Target, a CheW-like domain-containing protein from Eubacteriales: MNSFENAVNATYLIVRCGKQRYGIPLKNVVHVIPVQKIRKAPELPAYVLGKTIHEGASVPVIDLRLRMNVEAAPFDDDTCIVILHVQGENAGLLVDSSEDIRELTKKDKGPEEVSGSGLILCNYLKEGVEIAVLDVKKAIEM

Starting nanobody (VHH), numbered sequentially along the chain: DVQLQESGGGLVQAGGSLRLSCAASGSLGRMLMNGWWRQAPGKEREFVARIFQGKKIGLADSVKGRFTISIDSAENTLALQMNRLKPEDTAVYYCFAINQNEYWGQGTQVTVSS

The predicted pose of the binder on its target:
């Protein structure tokens, strides 16, 4: 197995914001939790909802819907926070739902599309569903 | 790290039932996904059933209405109830569990005779 194919064949947590599905590399996913108390931090960018406590530590919560400039519907029973670990730091990513885990291979490669945010590494189309792979490091920058 | 061991396979006549069980050495409740795949001789392995985050169930179209997947949290086991078995269900069945890593069992043979 060559290293180029390993980079393409990563396994992803599939989440949804609005009508769009995103892939989050599973290696960065610590836990998926329901929405809980978020202490606001108004000095941070608008897409940062604040901070929450996860397993005794304070972590920032980034609203992916706001980060991607998509509709931010009110929270419901599916709304969740994906706890990520990236380069030694933990952060939460709030999404409308977590849906599945998928392995995405080069045969699943979808249409290229222009992203104004620059937060998407690549796109996949699998079983009729478009999945945008998130650059998680950039997504949680504040 | 996490060891998975299937049991409950065997020979059964068409129309019969079997219940597969998968014992785990680590908590299945900490997994993001648990499930079953199968592989018939000379064929690629294929998805059978999974539970995402302990509650969202997915089944392959070929087994919908016949198979049921469940987790027994107290016993820390994953089960696959297989009803109305067909010769086409003959395969080695593997349980799997996924967190940041993938874990697979050794497989259990299911043979459905006509």
């Amino acid at each position: 197995m060559n290293s180029f194919e390993n980079a393409v064949n990563a396994t992803y947590l599939i989440v949804r914001c609005g009508k769009q599905r995103y892939g989050i590399p599973l290696k960065n996913v610590v836990h998926v939790i329901p929405v809980q108390k978020i202490r606001k931090a108004p000095e941070l960018p608008a897409y940062v909802l604040g901070k929450t406590i996860h397993e005794g530590a304070s972590v920032p919560v980034i609203d992916l819907r706001l980060r991607m400039n998509v509709e931010a519907a009110p929270f419901d029973d599916d709304t969740c926070i994906v706890i990520l670990h990236v380069q030694g730091e933990n952060a939460g990513l709030l999404v409308d739902s977590s849906e599945d885990i998928r392995e995405l291979t080069k045969k699943d490669k979808g249409p290229e599309e222009v992203s104004g945010s620059g937060l998407i590494l690549c796109n996949y189309l699998k079983e009729g569903v478009e999945i945008a792979v998130l650059d998680v490091k950039k997504a949680i920058e504040m | 790290d996490v060891q998975l061991q299937e049991s409950g396979g065997g020979l059964v006549q068409a129309g019969g039932s079997l219940r597969l069980s998968c014992a785990a050495s680590g908590s299945l409740g900490r997994m993001l996904m648990n499930g079953w795949w199968r592989q018939a001789p000379g064929k690629e392995r294929e998805f059978v059933a999974r539970i995402f985050q302990g509650k969202k169930i997915g089944l392959a179209d070929s087994v919908k209405g016949r198979f049921t997947i469940s987790i027994d949290s107290a016993e820390n086991t994953l089960a696959l109830q297989m009803n109305r078995l067909k010769p086409e269900d003959t395969a080695v069945y593997y349980c799997f569990a996924i967190n940041q890593n993938e874990y697979w069992g050794q497989g259990t043979q299911v043979t459905v005779s006509s």

All structures and binding changes described here are computational predictions, not experimental observations.

## Mutant 1

Problem: Choose one label for L32F plus N99G: beneficial, detrimental, or neutral.

Solution: Strongly detrimental, with no reliable binding pose predicted. The binder's L32, in CDR1, sits against target V29, V32 and I101, while its N99, in CDR3, only grazes target L26. Phenylalanine may crowd that hydrophobic patch, or glycine may loosen CDR3. The starting design remains the incumbent.

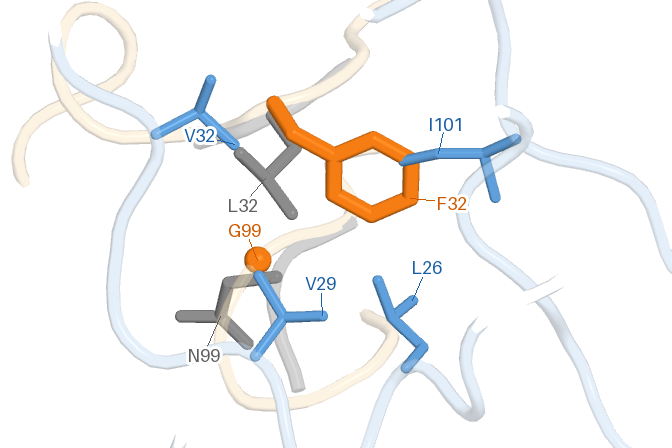
L32F and N99G overlaid on the earlier pose near target L26, V29, V32 and I101, with old side chains gray, new ones orange and target residues blue. The close-ups each come from a single predicted structure, whose polar contacts are dashed; only those that persist from model to model count as bonds in the text.

## Mutant 2

Problem: Should R30L, L32F and I98V go into the affinity-maturation round?

Solution: No; predicted binding is far worse, and the pose is uncertain. Leucine cannot keep the salt bridge from the binder's R30 (CDR1) to target E55. I98V shortens a CDR3 residue that brushes target L26 and I101. L32F recurs but is not isolated.

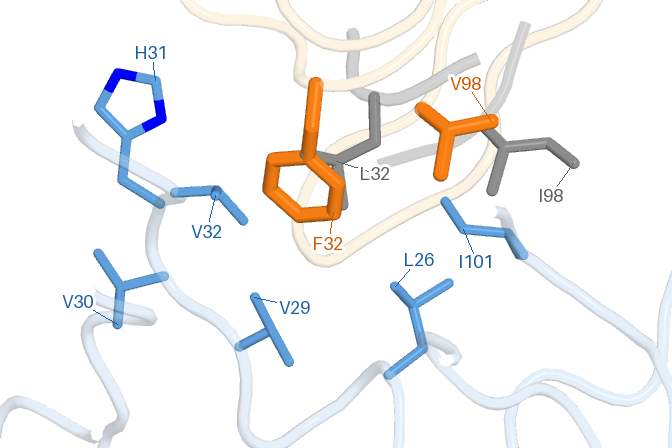
L32F and I98V near target L26, V29, V32 and I101.

## Mutant 3

Problem: Assume L32V and F52S are introduced. Is binding predicted to drop?

Solution: Yes, sharply, with no dependable pose. The binder's F52, in CDR2, lies against target L13 and the S98–I101 strand. Both mutations shrink hydrophobic side chains, probably leaving gaps at the interface.

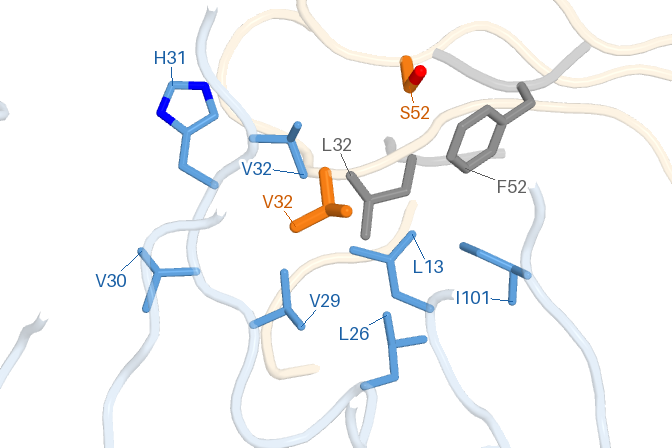
L32V and F52S near target L13, V29, V32 and I101.

## Mutant 4

Problem: Is it true that Q100L would leave binding unaffected?

Solution: No, predicted binding falls steeply and the pose becomes unreliable. The binder's Q100, in CDR3, rests on target K27 and V29 and hydrogen-bonds to the K27 backbone. Leucine has no polar group, so this lone mutation suggests that the hydrogen bond matters.

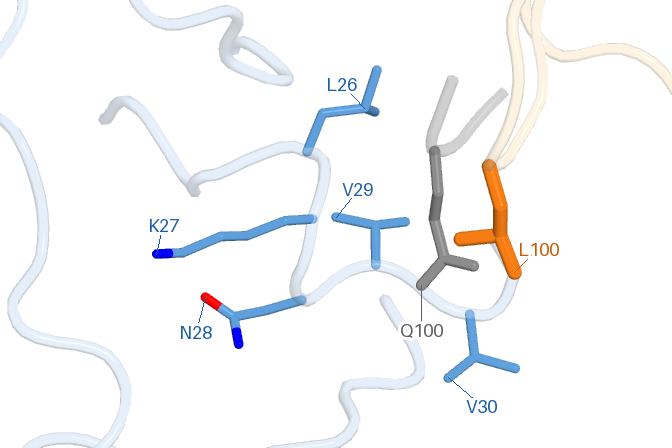
Q100L near target K27, N28 and V29.

## Mutant 5

Problem: Verdict on L32V, F52Y and I98V?

Solution: Strongly detrimental in the prediction, with no convincing pose. The valines offer less surface to the hydrophobic patch around target I101, and tyrosine adds a hydroxyl that may fit poorly against the target strand. Their separate effects are unknown.

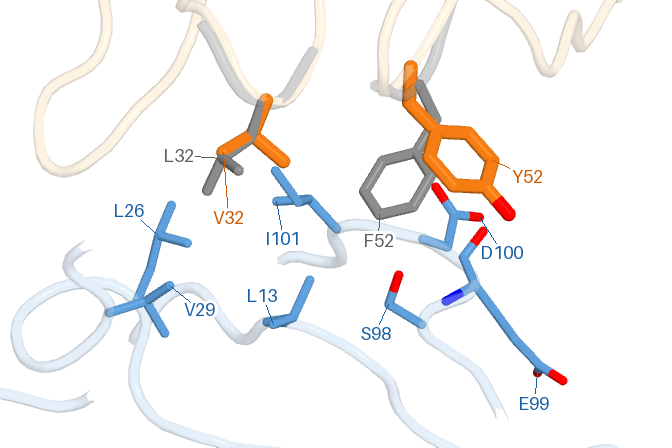
F52Y and L32V overlaid on the earlier pose near target L13, V29 and S98–I101.

## Mutant 6

Problem: Is the combination R30E, R50G and F52G beneficial, detrimental, or neutral?

Solution: Predicted to be very detrimental; no pose is trustworthy. R30E puts a negative charge where target E55 had a positive partner. In CDR2, R50G removes a salt bridge to target D100, and F52G strips away the ring covering that strand.

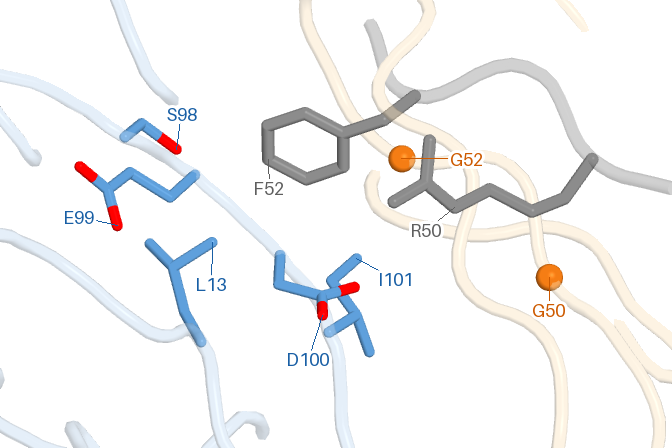
F52G and R50G near target L13 and S98–I101.

## Mutant 7

Problem: Should R50N, F52S and Q53N go forward to affinity maturation?

Solution: No; expected binding is much poorer, without a settled pose. The salt bridge to target D100 and the aromatic packing are again removed. The binder's Q53 touches target V32 and hydrogen-bonds to target S98, which the shorter asparagine may not reach.

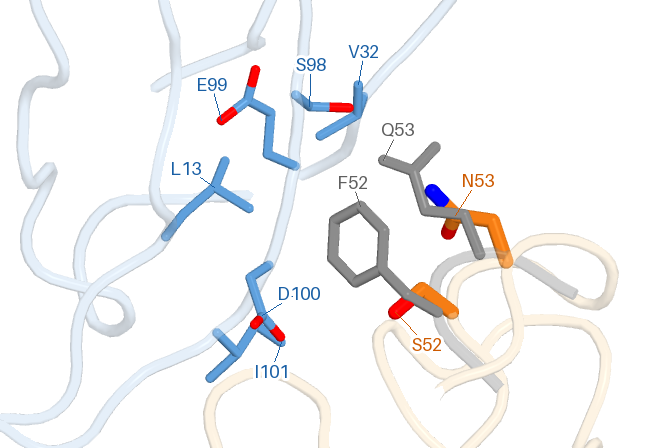
F52S and Q53N overlaid on the earlier pose near target L13, V32 and S98–I101.

## Mutant 8

Problem: Assume E102D is introduced. Is binding predicted to drop?

Solution: No, it is predicted to stay about level. In the binder's CDR3, E102 barely reaches target T11, whereas D102 rests against target F4. Keeping the charge at a peripheral site seems to change little. The starting design is still the incumbent.

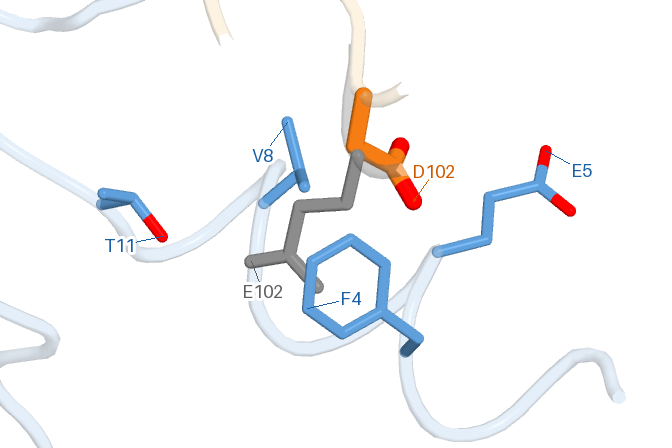
E102D near target F4 and T11.

## Mutant 9

Problem: Is it true that N34V would leave binding unaffected?

Solution: No, binding is predicted to rise. Neither residue at this binder CDR1 position touches the target consistently, so contacts do not explain the gain. Valine might stabilize the nanobody's own structure. This mutant becomes the incumbent.

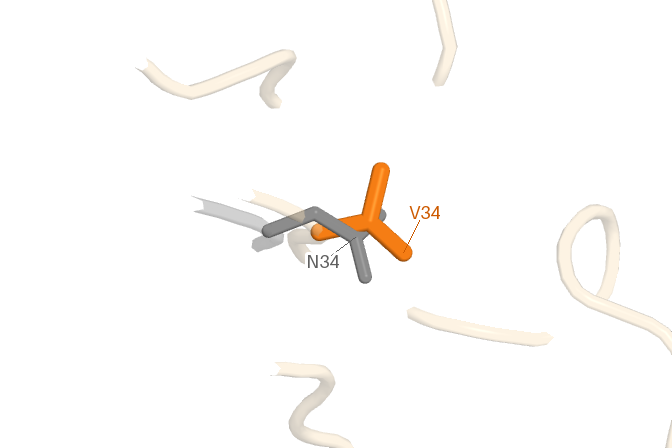
N34V, with no target residue close enough to draw.

## Mutant 10

Problem: Verdict on F52L plus G58K?

Solution: Beneficial, by prediction. The binder's L52 loses target L13 but still covers S98–I101, so an aromatic ring is not essential. Also in CDR2, K58 forms a salt bridge to target D100 where glycine made no steady contact, although it approaches the like-charged target R102.

Elsewhere, binder L32 gains contact with target H31, and binder R50 and K55 hydrogen-bond to the backbones of target E99 and D77, respectively. Neither mutation can be credited alone; both join N34V in the incumbent.

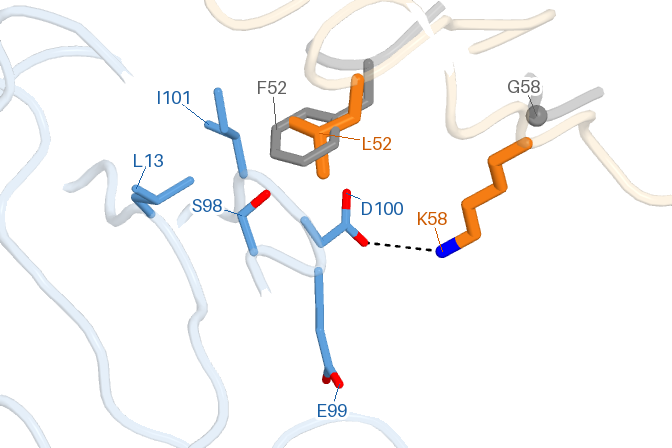
F52L and G58K near target L13 and S98–I101.

## Mutant 11

Problem: Pick a label for L32R: beneficial, detrimental, or neutral.

Solution: Severely detrimental in the model, which finds no reliable pose. The incumbent's L32 nestles among target L26, V29, H31 and V32. Burying a long, charged side chain in this largely nonpolar patch is probably costly.

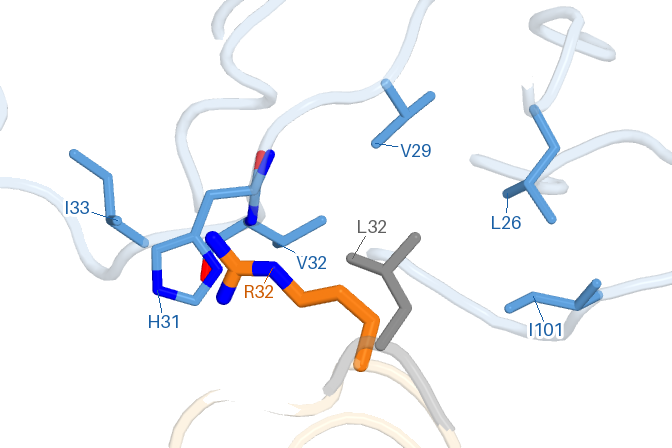
L32R overlaid on the earlier pose near target L26, V29, H31 and V32.

## Mutant 12

Problem: Should M31L, M33E and Q53A go into the affinity-maturation round?

Solution: Yes; they are predicted to boost binding. Binder position 31 has no steady target contact before or after. M33E, also in CDR1, gives up packing on target I101 and puts a like charge near target D100. Q53A keeps contact with target V32 but loses the hydrogen bond to S98. Binder K56 also loses its bond to the target S98 backbone, and binder K58 moves away from target D100 and R102.

In return, the binder's G29 backbone hydrogen-bonds to target H31, its R30 packs against that histidine, and its K55 rests on target D77. A subtle reseating may outweigh the losses, but no mutation is isolated. All three enter the incumbent.

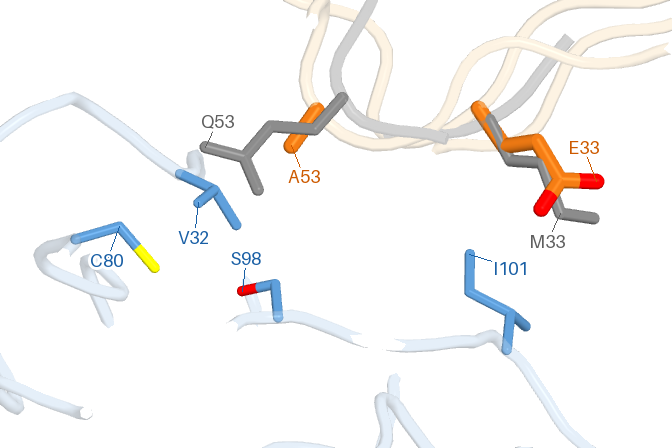
Q53A and M33E near target V32, S98 and I101.

## Mutant 13

Problem: Assume R30F and K55N are introduced. Is binding predicted to drop?

Solution: Yes, substantially. The binder's F30 still lies against target H31 and E55, but lacks arginine's hydrogen bond to H31 and salt bridge to E55. In CDR2, N55 loses lysine's packing and hydrogen bond with target D77. Retained packing apparently cannot make up for these losses.

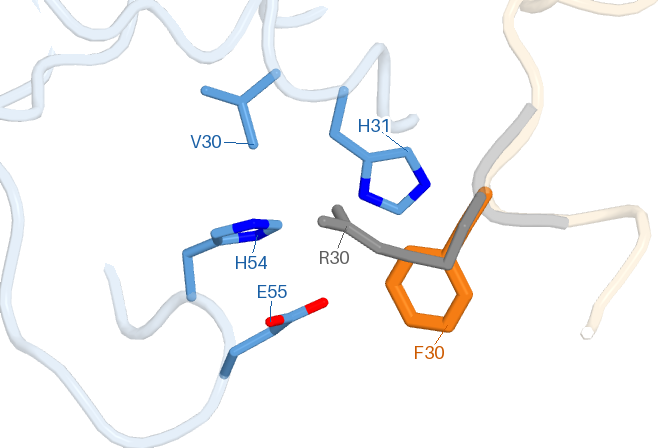
R30F near target H31 and E55.

## Mutant 14

Problem: Is it true that L52P plus I98P would leave binding unaffected?

Solution: No, modelled binding drops greatly, leaving no credible pose. The binder's L52 covers target S98–I101, and its I98 now packs on target I101. Proline restricts the backbone and lacks an amide hydrogen, so it may distort either loop.

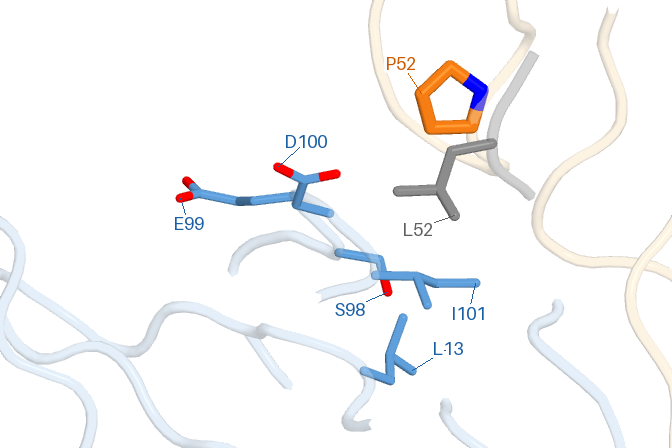
L52P overlaid on the earlier pose near target L13 and S98–I101.

## Mutant 15

Problem: Verdict on N101D?

Solution: Predicted to be neutral. This binder CDR3 position makes no lasting target contact as either residue, which probably explains why the added charge is tolerated. The incumbent keeps N101.

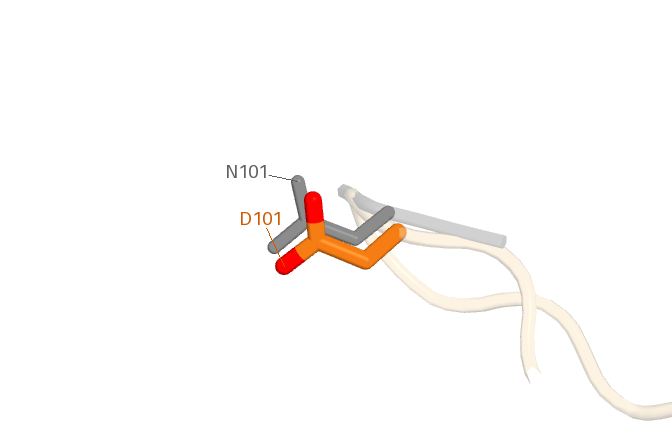
N101D, with no target residue near enough to show.

## Mutant 16

Problem: Choose one label for R30G plus E33R: beneficial, detrimental, or neutral.

Solution: Strongly detrimental, with no dependable pose predicted. Glycine removes the binder side chain that engages target H31 and E55. E33R reverses the charge beside target D100, which looks attractive on paper, but the pair cannot reveal its individual effect.

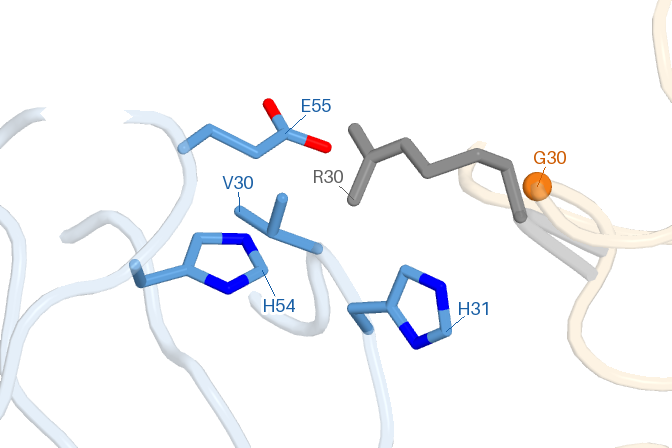
R30G near target H31 and E55.

## Mutant 17

Problem: Should R50T, L52A and I98L go forward to affinity maturation?

Solution: No; computed binding is far worse, and the pose is unresolved. Threonine is too short and uncharged to mimic binder R50, which bonds to target D100 and the E99 backbone. Alanine offers that strand less surface, and I98L reshapes the side chain meeting target I101. Any of these could contribute.

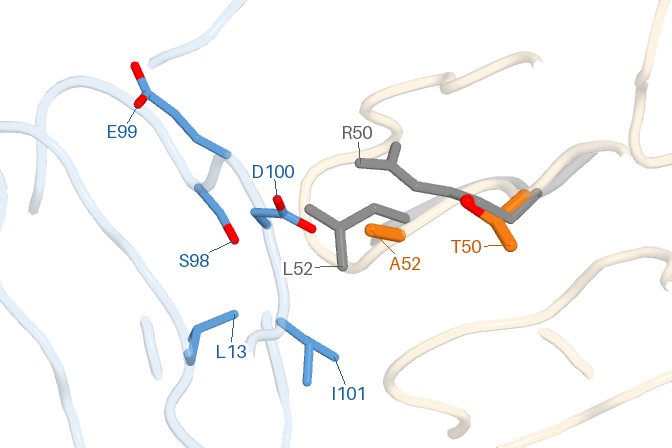
L52A and R50T near target L13 and S98–I101.

## Mutant 18

Problem: Assume E33R is introduced alone. Is binding predicted to drop?

Solution: Yes, by a large margin. Yet the binder's R33 replaces a like-charge pairing with a salt bridge to target D100, packs on target I101 and hydrogen-bonds to its backbone. Binder K56 regains its bond to the target S98 backbone, while binder K55 stops packing on target D77. These mostly favorable changes do not explain the drop. The incumbent keeps E33.

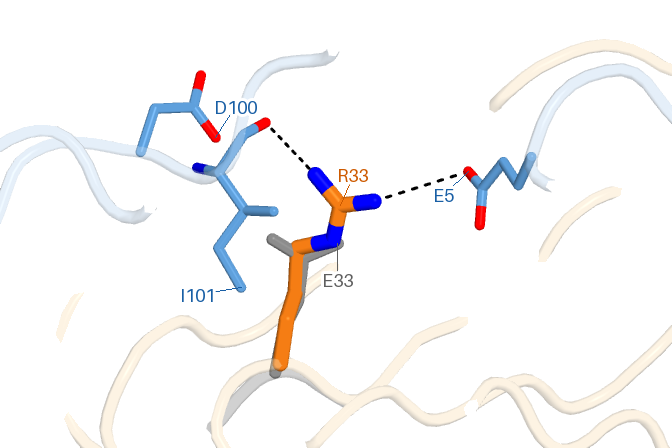
E33R near target D100 and I101.

## What the predictions favor

The best design is mutant 12, carrying M31L, M33E, N34V, F52L, Q53A and G58K. Its modelled interface is confident, and its predicted binding is far better than the starting design's.

Final sequence: DVQLQESGGGLVQAGGSLRLSCAASGSLGRLLEVGWWRQAPGKEREFVARILAGKKIKLADSVKGRFTISIDSAENTLALQMNRLKPEDTAVYYCFAINQNEYWGQGTQVTVSS

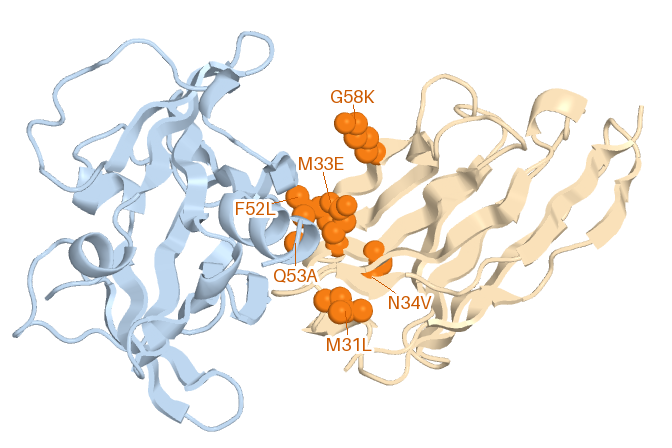
The final complex, with the target pale blue, the binder pale orange and side chains that differ from the start as orange spheres.

The predictions favor a hydrophobic center: binder L32 on target L26, V29 and H31, binder L52 along target S98–I101, and binder I98 on target I101. A small alanine at binder position 53 suffices against target V32.

Around that center, they favor positive binder side chains facing acidic target residues: R30 with E55, R50 with D100, K55 by D77 and K56 with D78. Binder Q100 supplies hydrogen bonds to the target backbone at K27 and V29. Valine is preferred at binder position 34 despite making no steady contact, while positions 101 and 102 tolerate aspartate.

The clearest mutations to avoid are L32R, Q100L and E33R, each predicted to be very harmful alone. Replacing binder R30 or R50, or putting a very small residue or proline at position 52, also fares badly, though each is tested only in combination. As E33R shows, an extra salt bridge does not guarantee better predicted binding.